# Computed Mutants of a Nanobody Against an Archaeal DUF424 Family Protein

## Target and binding site

The target is a DUF424 family protein from the archaeon Candidatus Woesearchaeota; the sequence used may be one domain of it. The binder is a nanobody, a single antibody domain that reaches its target mainly through three loops, CDR1, CDR2 and CDR3. Structures and binding effects alike are computed by a structure prediction model; none comes from a laboratory test. Residues are numbered sequentially along each chain as shown.

Target sequence: MIFVKEHIHNNRKLLAICDGNLIGKIFEEGDKILNVSKNFYHGEPMFEKDILKLIEDNILLNIVGDESIKFALKNELIDKKGIIRIKNIPHAMLL

Starting binder sequence: QVQLVESGGGLVQAGGSLRLSCAASRSGSRLILIGWYRQAPGKQRELVADINSDGNTNYADSVKGRFTIARDNAKNTAYLQMNSLKPEDTAVYYCNAIWFPRGGRQLWGQGTQVTVSS

Here is the predicted structure of the unmutated complex.
């Protein structure tokens, strides 16, 4: 299940989009740390159709997990080249 | 260039207190979240406490009731009051912050040693 948490600053929106089973976990590989912080990612469970209703021009996205990344790629929200993997967990951002 | 400036670590006897602070070096920036993680030798980093811009806090069960986190949004600074310290609190404490303008990019401090002697 995908979780979405909205962060707003100066009328700009950031969606933290994350696979629910990853929330609260920390993945370390070499010098890289993927910290799936509860206070940043633990929003509301949301179906893909409803996530798309939140997408607007000039939005920021921060996406973690296989299900969430697959959703983002399917809907052309991110570029494949921007995906990094830490302990095989994918992470990407739309800036 | 944004940096986190940590202070307040050191050596303390069991039952004592320490206060950590972590400040972002760049004015005018908004931190979504700021807090501390700790890492003892041979162990994984673990959350100690964090606080978001709305004042919502999250604490590890092992520190609840003993540690208190607070933030000063005007200064982009968080404070961790550590009371009733135990030897098992001995670790390197890392400040962690999440930065809105960079899409929620995370920043880590250099770490400060906290040593609790019995």
């Amino acid at each position: 299940m995908i979780f979405v948490k909205e962060h707003i600053h100066n009328n700009r929106k950031l969606l933290a989009i994350c696979d629910g089973n990853l929330i609260g976990k920390i993945f370390e590989e070499g010098d890289k740390i993927l910290n799936v912080s509860k206070n940043f990612y633990h929003g509301e469970p949301m179906f893909e159709k409803d996530i798309l209703k939140l997408i607007e021009d000039n939005i920021l996205l921060n996406i973690v997990g296989d299900e969430s990344i697959k959703f983002a790629l399917k809907n052309e929200l991110i570029d494949k080249k921007g995906i990094i993997r830490i302990k095989n967990i994918p992470h990407a951002m739309l800036l | 260039q944004v940096q986190l400036v940590e202070s307040g670590g050191g050596l303390v006897q069991a039952g004592g207190s320490l206060r950590l602070s972590c400040a972002a070096s760049r004015s005018g920036s908004r931190l979504i979240l700021i807090g501390w993680y700790r890492q003892a030798p041979g162990k994984q980093r673990e959350l100690v406490a964090d606080i978001n811009s709305d004042g919502n806090t999250n604490y590890a069960d092992s520190v609840k009731g003993r540690f208190t986190i607070a933030r000063d949004n005007a200064k982009n600074t968080a404070y961790l009051q550590m009371n009733s310290l135990k030897p098992e609190d001995t670790a390197v404490y890392y400040c962690n912050a999440i930065w809105f303008p960079r899409g929620g990019r995370q920043l880590w401090g250099q770490g400060t040693q906290v040593t609790v002697s019995s």

The site is largely a surface of target strands. One part is greasy, with I8, L14, L60 and M93, and lies beside the basic or polar residues H7, H9, R12 and K13. Another part is more polar: N35 on a strand, S37 in a loop and N39 at a helix, with F40 next to it.

In the starting model, binder F100 in CDR3 fills the greasy part, touching H7, I8, H9, R12, L14 and L60. Binder I32 and I98 rest against F40. Binder Q106, N96 and Y37 hydrogen-bond to N35, while D50, N52 and N56 in CDR2 hydrogen-bond to N39. The backbone of binder G103 bonds to N62. Each mutant below is compared with the reference, meaning the best design up to that point.

## 1. R105I

This CDR3 substitution replaces a charged arginine with a greasy isoleucine. The predicted effect is neutral, and the reference stays. Neither side chain makes a lasting contact with the target, which probably explains the indifference. The only change is at binder N52, which now also lies against N39.

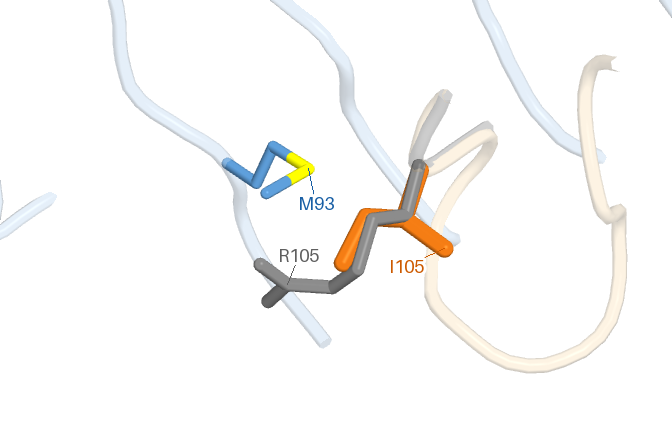
Close-up of R105I near target M93, with the old side chain gray, the new one orange and the target residue blue. Throughout, dashed lines are the polar contacts of just the one model drawn; a bond that most other predictions lack is treated as absent in the text.

## 2. I98V and Q106A

Both substitutions shorten CDR3 side chains. Together they are expected to reduce affinity greatly, so the reference is kept. In the reference, I98 rests against F40, and Q106 hydrogen-bonds to both the side chain and the backbone of N35. The model no longer places the double mutant reliably, so its new contacts cannot be read. Alanine cannot replace the side-chain hydrogen bonds of glutamine, a likely part of the loss, but the two changes are not separated.

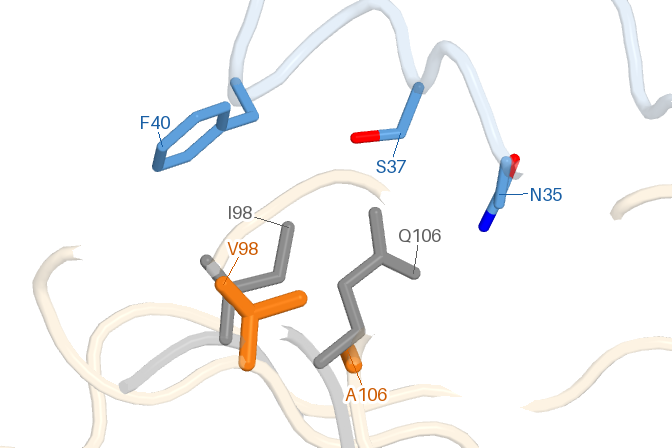
Close-up of I98V and Q106A beside target N35, S37 and F40.

## 3. R102Y and G103W

Two neighboring CDR3 residues become aromatic. The predicted effect is negative, and the reference does not change. R102 only grazes M93 and L95, and Y102 finds no stable contact. W103 reaches H7, H9, L14 and L60, but the G103 backbone bond to N62 disappears and F100 loses H7, I8 and L14. A new salt bridge between binder R45 and target E28 does not rescue the design. The bulky tryptophan probably competes with F100 for the same greasy surface.

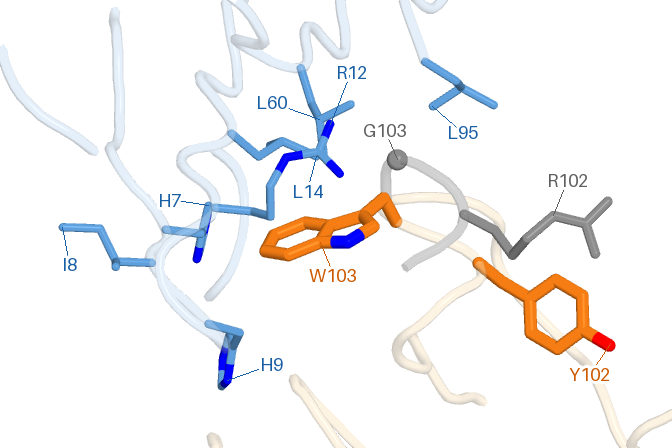
Close-up of R102Y and G103W around target H7, I8, H9, R12, L14, L60 and L95.

## 4. R30D and R102Y

This mutant reverses the charge at position 30 in CDR1 and again places tyrosine at 102 in CDR3. The pair is expected to enhance affinity by a large margin and becomes the new reference. R30 lies against H9, whereas D30 hydrogen-bonds to it. Y102 brushes M93 and L95 much as R102 does, and F100 gains contact with K13. An acidic residue plausibly suits this stretch, where R12 and K13 are basic, better than arginine does. How much each substitution contributes is not resolved.

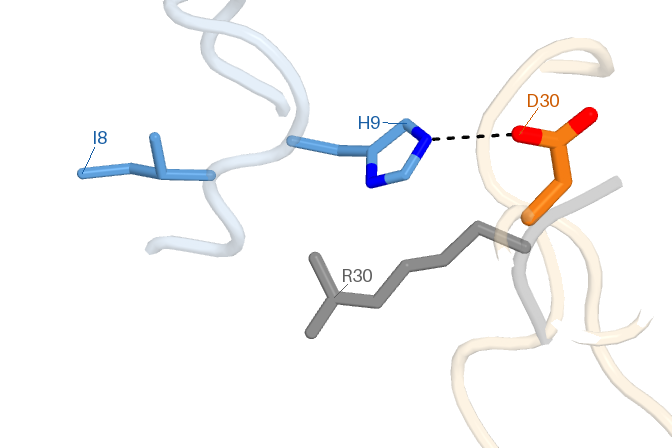
Close-up of R30D beside target I8 and H9.

## 5. N52Y

A small polar residue in CDR2 becomes a large aromatic one. Affinity is expected to fall sharply, and the reference stands. N52 hydrogen-bonds to N39 and rests against it; Y52 bonds to H7 instead, and the whole binder shifts. Binder P101 gains L14, L95 and a backbone bond to N62, while D50 no longer lies against N39, N96 loses its bond to N35 and F100 loses I8. Tyrosine is probably too large to sit where asparagine does without disturbing its surroundings.

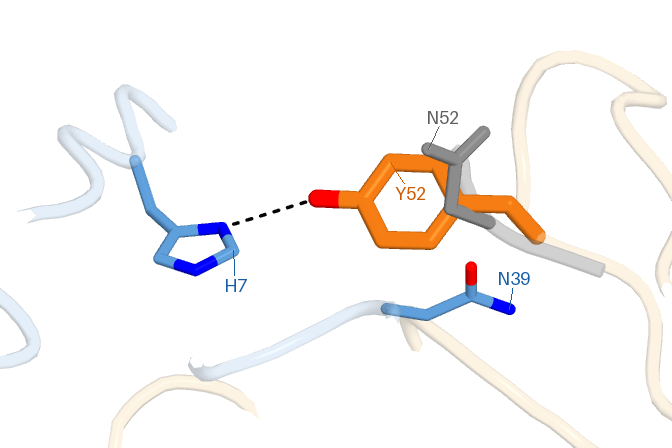
Close-up of N52Y beside target H7 and N39.

## 6. G104S and Q106N

Both substitutions fall near the end of CDR3. The predicted effect is strongly negative, leaving the reference in place. The backbone of G104 bonds to N62, but the side chain of S104 bonds to the backbone of N35. Q106 holds N35 in the reference; the shorter N106 turns to the backbone of I33. The binder shifts, D50 and N52 lose contacts with N39, and F100 loses I8. Asparagine's shorter reach may explain the lost grip on N35, although the serine may also contribute to the shift.

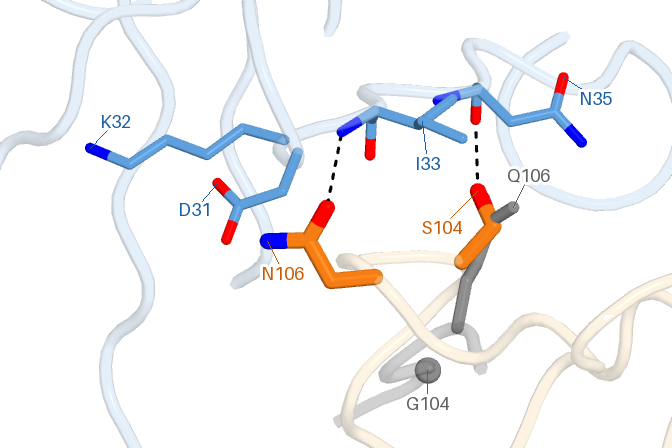
Close-up of G104S and Q106N near target D31, K32, I33 and N35, with the old binder laid onto the new pose.

## 7. N52Y and N56H

Two CDR2 asparagines become larger ring-bearing residues. This pair is also expected to cost a great deal of affinity, and the reference is retained. Y52 still touches N39 and bonds to its backbone, but H56 loses the backbone bond that N56 makes to N39. The binder moves. D30 gains a hydrogen bond to N10 and a salt bridge with R12, while D50 no longer rests against N39, N96 loses N35 and F100 loses I8. The added bulk again seems hard to accommodate, even with N39 still in contact.

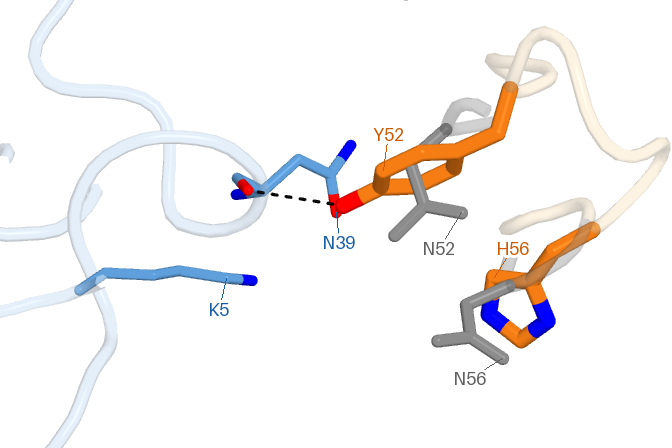
Close-up of N52Y and N56H beside target K5 and N39.

## 8. D30R and F100P

One substitution restores arginine in CDR1; the other replaces the central phenylalanine of CDR3 with proline. The computed loss of affinity is large, and the reference remains. D30 hydrogen-bonds to H9, which R30 only skims. F100 touches H7, I8, H9, R12, K13, L14 and L60, whereas P100 keeps only H9. Y102 gains L95, and Q106 loses its bond to the N35 side chain. Proline is smaller and lacks an aromatic ring, so it probably cannot fill the greasy surface, though the charge change may add to the damage.

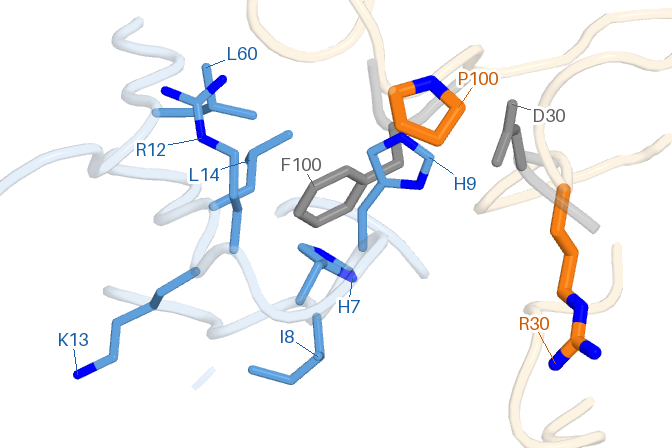
Close-up of D30R and F100P around target H7, I8, H9, R12, K13, L14 and L60.

## 9. F100S and G103T

In CDR3, serine replaces the central phenylalanine and threonine replaces a nearby glycine. The mutant is predicted to bind far more weakly, and the reference is unchanged. S100 retains only H9 from the broad contact surface of F100. T103 keeps the backbone bond to N62 and adds L60, M93 and L95. I32 gains H9, but D30 loses its bond to H9 and Q106 its bond to the N35 side chain. A small, polar serine is a poor substitute for a large greasy ring, which likely outweighs the new threonine contacts.

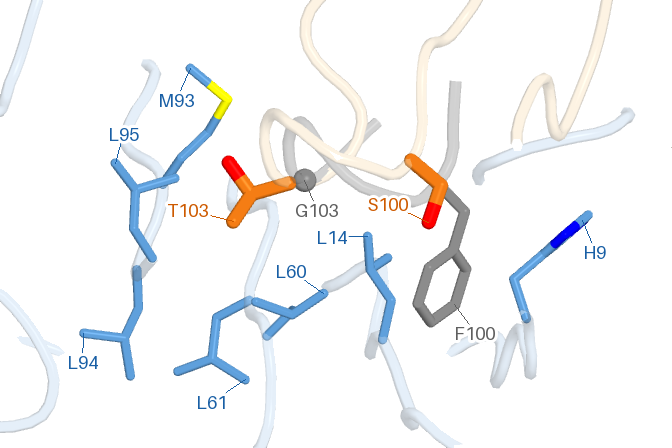
Close-up of F100S and G103T around target H9, L14, L60, L61, M93, L94 and L95.

## 10. F100E and Q106N

This CDR3 pair exchanges the phenylalanine for a charged residue and shortens the glutamine. A large drop in affinity is expected, so the reference holds. E100 rests against H9 alone, and N106 merely grazes N35 in place of the hydrogen bonds made by Q106. I32 gains H9 while D30 loses its bond there. A charged side chain is ill suited to the greasy surface around I8, L14 and L60, and the basic R12 and K13 nearby do not appear to compensate.

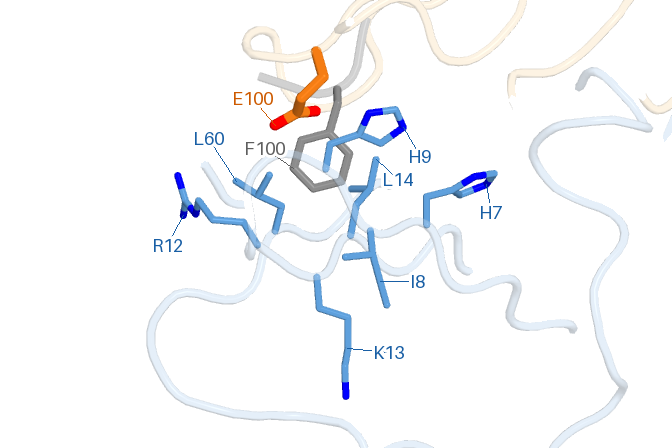
Close-up of F100E around target H7, I8, H9, R12, K13, L14 and L60.

## 11. N52K and N96Q

Here CDR2 gains a positive charge and a CDR3 asparagine is lengthened. The predicted effect is heavily negative; the reference stays. K52 still lies against N39 but loses the hydrogen bond and comes close to target K5, which carries the same charge. Q96 only brushes N35, to which N96 hydrogen-bonds. F100 also loses I8 and K13. Repulsion between the two lysines probably contributes, but the share due to N96Q is unknown.

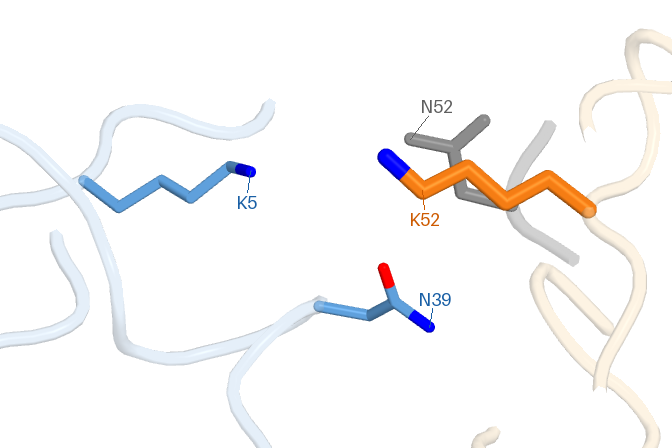
Close-up of N52K beside target K5 and N39.

## 12. G28I and N56T

The substitutions lie in CDR1 and CDR2. Together they are expected to enhance affinity, and the mutant becomes the new reference. Neither G28 nor I28 holds the target. N56 gives up its backbone bond to N39 when it becomes T56, and elsewhere N52 loses its bond to N39 and N96 its bond to N35. The contacts therefore do not explain the gain, and neither substitution can be credited alone.

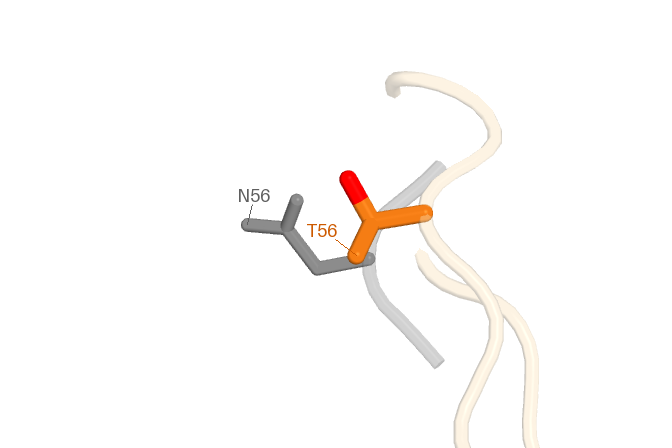
Close-up of N56T, with no target residue close enough to be drawn.

## 13. P101G

A CDR3 proline becomes glycine. The predicted effect is positive, and this mutant takes over as the reference. Neither residue has a lasting contact with the target. The one recorded shift is at D30, which now rests against H9 instead of hydrogen-bonding to it. Direct contacts do not account for the improvement; glycine's greater flexibility might help the loop settle.

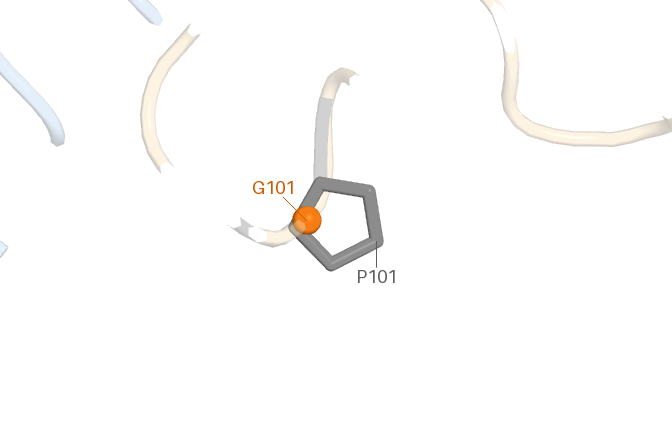
Close-up of P101G, with no target residue close enough to be drawn.

## 14. D30Y and G103E

Tyrosine replaces the acid in CDR1, and glutamate replaces a glycine in CDR3. Affinity is expected to drop steeply, and the reference is kept. Y30 touches H9 and R12 and hydrogen-bonds to R12, while D50 gains S37 and N52 regains N39. Against this, the G103 backbone bond to N62 is lost, E103 only skims M93 and L95, F100 loses R12 and K13, and Q106 loses the N35 side chain. Glutamate's charge fits poorly beside M93 and L95, a plausible but unisolated cause.

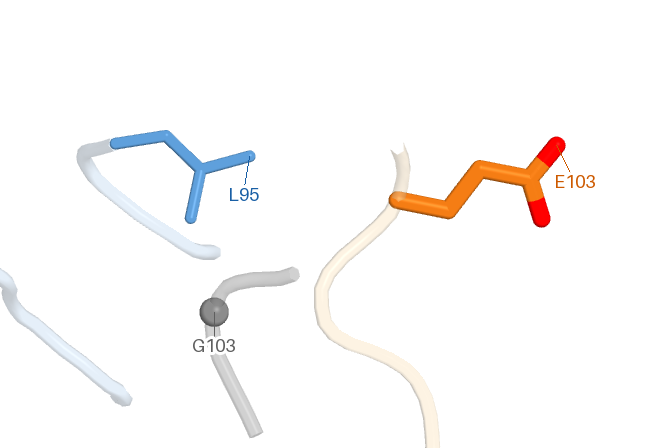
Close-up of G103E near target L95, with the old binder laid onto the new pose.

## 15. S29T

This CDR1 substitution adds one methyl group. No real change in affinity is predicted, and the reference stays. S29 and T29 both lie at the edge of H9 with only slight contact. So small a change in a marginal position would be expected to matter little.

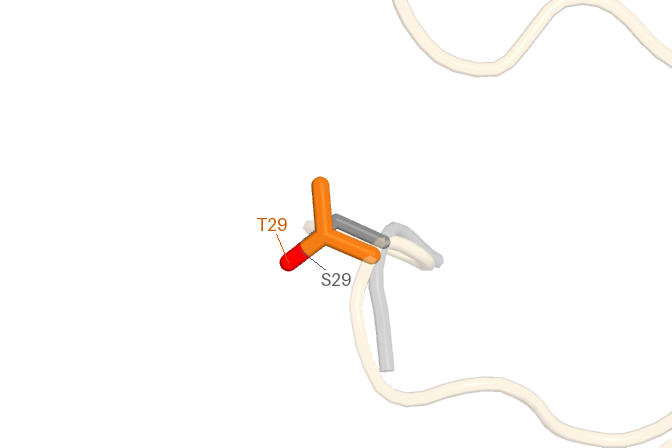
Close-up of S29T, with no target residue close enough to be drawn.

## 16. G104N

A CDR3 glycine gains a polar side chain. This single substitution is expected to reduce affinity severely, so the reference is not replaced. G104 lightly touches L14, F40 and N62; N104 lies against M93. N52 and T56 gain bonds to N39, yet D30 loses H9, G103 loses its backbone bond to N62 and Q106 loses the N35 side chain. There is probably too little room here for a side chain as large as asparagine's.

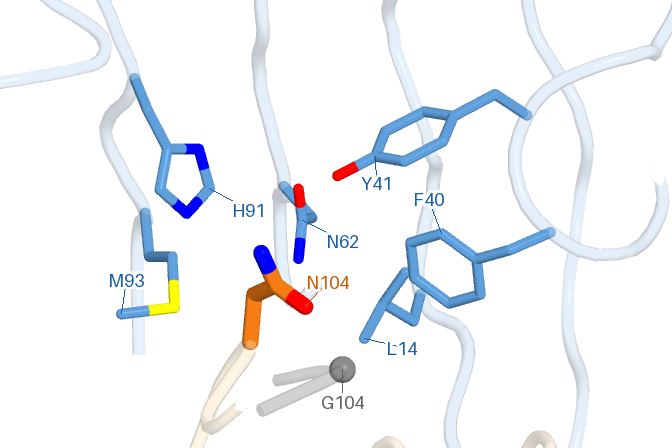
Close-up of G104N around target L14, F40, Y41, N62, H91 and M93.

## 17. D30W

The CDR1 aspartate becomes a large aromatic residue. The predicted effect is negative and large, and the reference remains in place. D30 rests against H9, while W30 spreads over H7, I8 and H9. Those same three contacts vanish from F100, even as N52 and T56 gain N39 and N96 gains N35. Tryptophan's bulk probably displaces F100 from part of its surface.

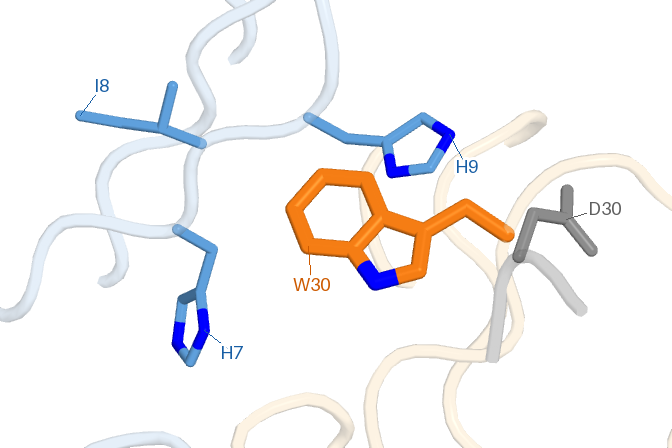
Close-up of D30W beside target H7, I8 and H9.

## 18. Q106Y

The CDR3 glutamine becomes tyrosine. A steep loss of affinity is predicted, and the reference is retained. Y106 still bonds to the backbone of N35 and adds contact with Y41, but it loses the bond to the N35 side chain. N52 and T56 gain bonds to N39 without rescuing the design. Tyrosine lacks the amide of glutamine, which probably suits N35 better.

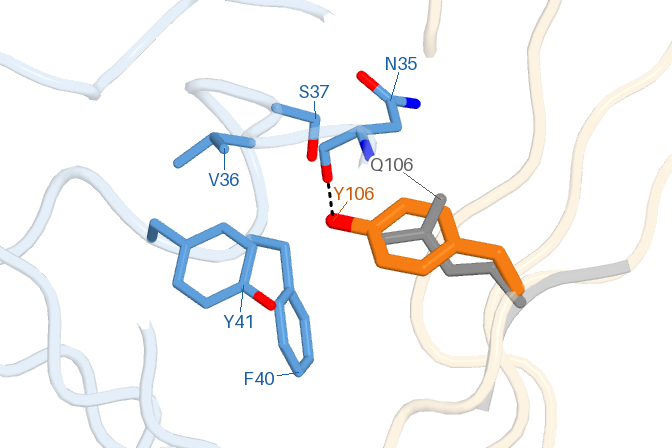
Close-up of Q106Y around target N35, V36, S37, F40 and Y41.

## 19. Y102N

The CDR3 tyrosine becomes asparagine. Affinity is expected to fall, though less severely than in the worst mutants, and the reference stands. Both side chains only brush M93 and L95, so the listed contacts hardly differ. Asparagine is smaller and more polar, which may suit these greasy neighbors less well.

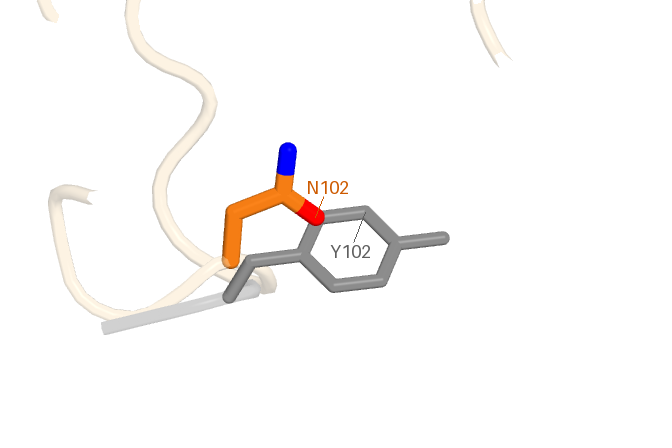
Close-up of Y102N, with no target residue close enough to be drawn.

## The final design

The best design overall is the P101G mutant, which carries R30D, R102Y, G28I, N56T and P101G together. It is predicted to bind far better than the starting design, and its modelled interface is confident.

Final binder sequence: QVQLVESGGGLVQAGGSLRLSCAASRSISDLILIGWYRQAPGKQRELVADINSDGTTNYADSVKGRFTIARDNAKNTAYLQMNSLKPEDTAVYYCNAIWFGYGGRQLWGQGTQVTVSS

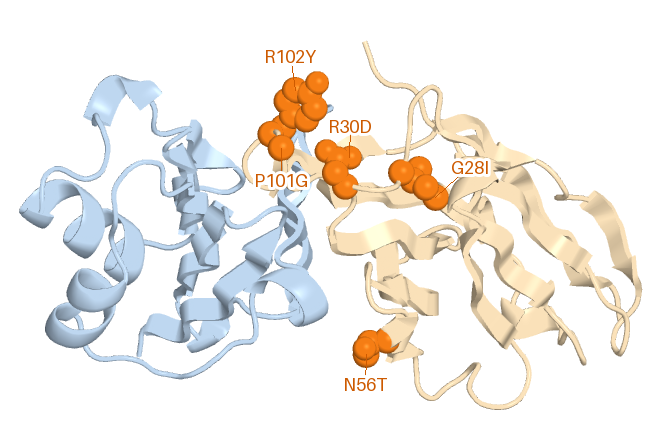
The whole final complex, with the target pale blue, the binder pale orange and the side chains that differ from the start shown as orange spheres.

## What this target wants from a binder

The predictions favor a large aromatic side chain at binder position 100, covering the surface formed by H7, I8, H9, R12, K13, L14 and L60. Proline, serine and glutamate all lose most of that contact, although each was tested alongside another substitution. Position 106 favors glutamine, which bonds to both the side chain and the backbone of N35. Tyrosine fails there on its own, and alanine and asparagine fail in combinations.

Near H9, the predictions favor a compact acidic residue at position 30. Tryptophan alone is strongly disfavored; arginine and tyrosine also fare badly, but only in mixed mutants. D50 remains the steady partner of N39 in the final model. N52 no longer touches N39 there, yet replacing it with tyrosine is costly, and lysine may meet repulsion from K5.

Small residues are favored where CDR3 runs close to the target. Asparagine at 104 is harmful by itself, and every tested replacement of G103, whose backbone bonds to N62, occurs in a weaker pair. Glycine is favored at 101, and tyrosine over asparagine at 102. I32 and I98 supply greasy contact with F40, while Y37 and W108 support the N35 side and R45 pairs with E28; apart from I98V in one failed pair, these positions are untested.

The broader caution is that more contacts do not guarantee a better prediction. Several weaker mutants gain bonds to N39, while the G28I and N56T pair improves despite losing them. The predictions favor keeping F100 and Q106 in place and avoiding bulk that disturbs them.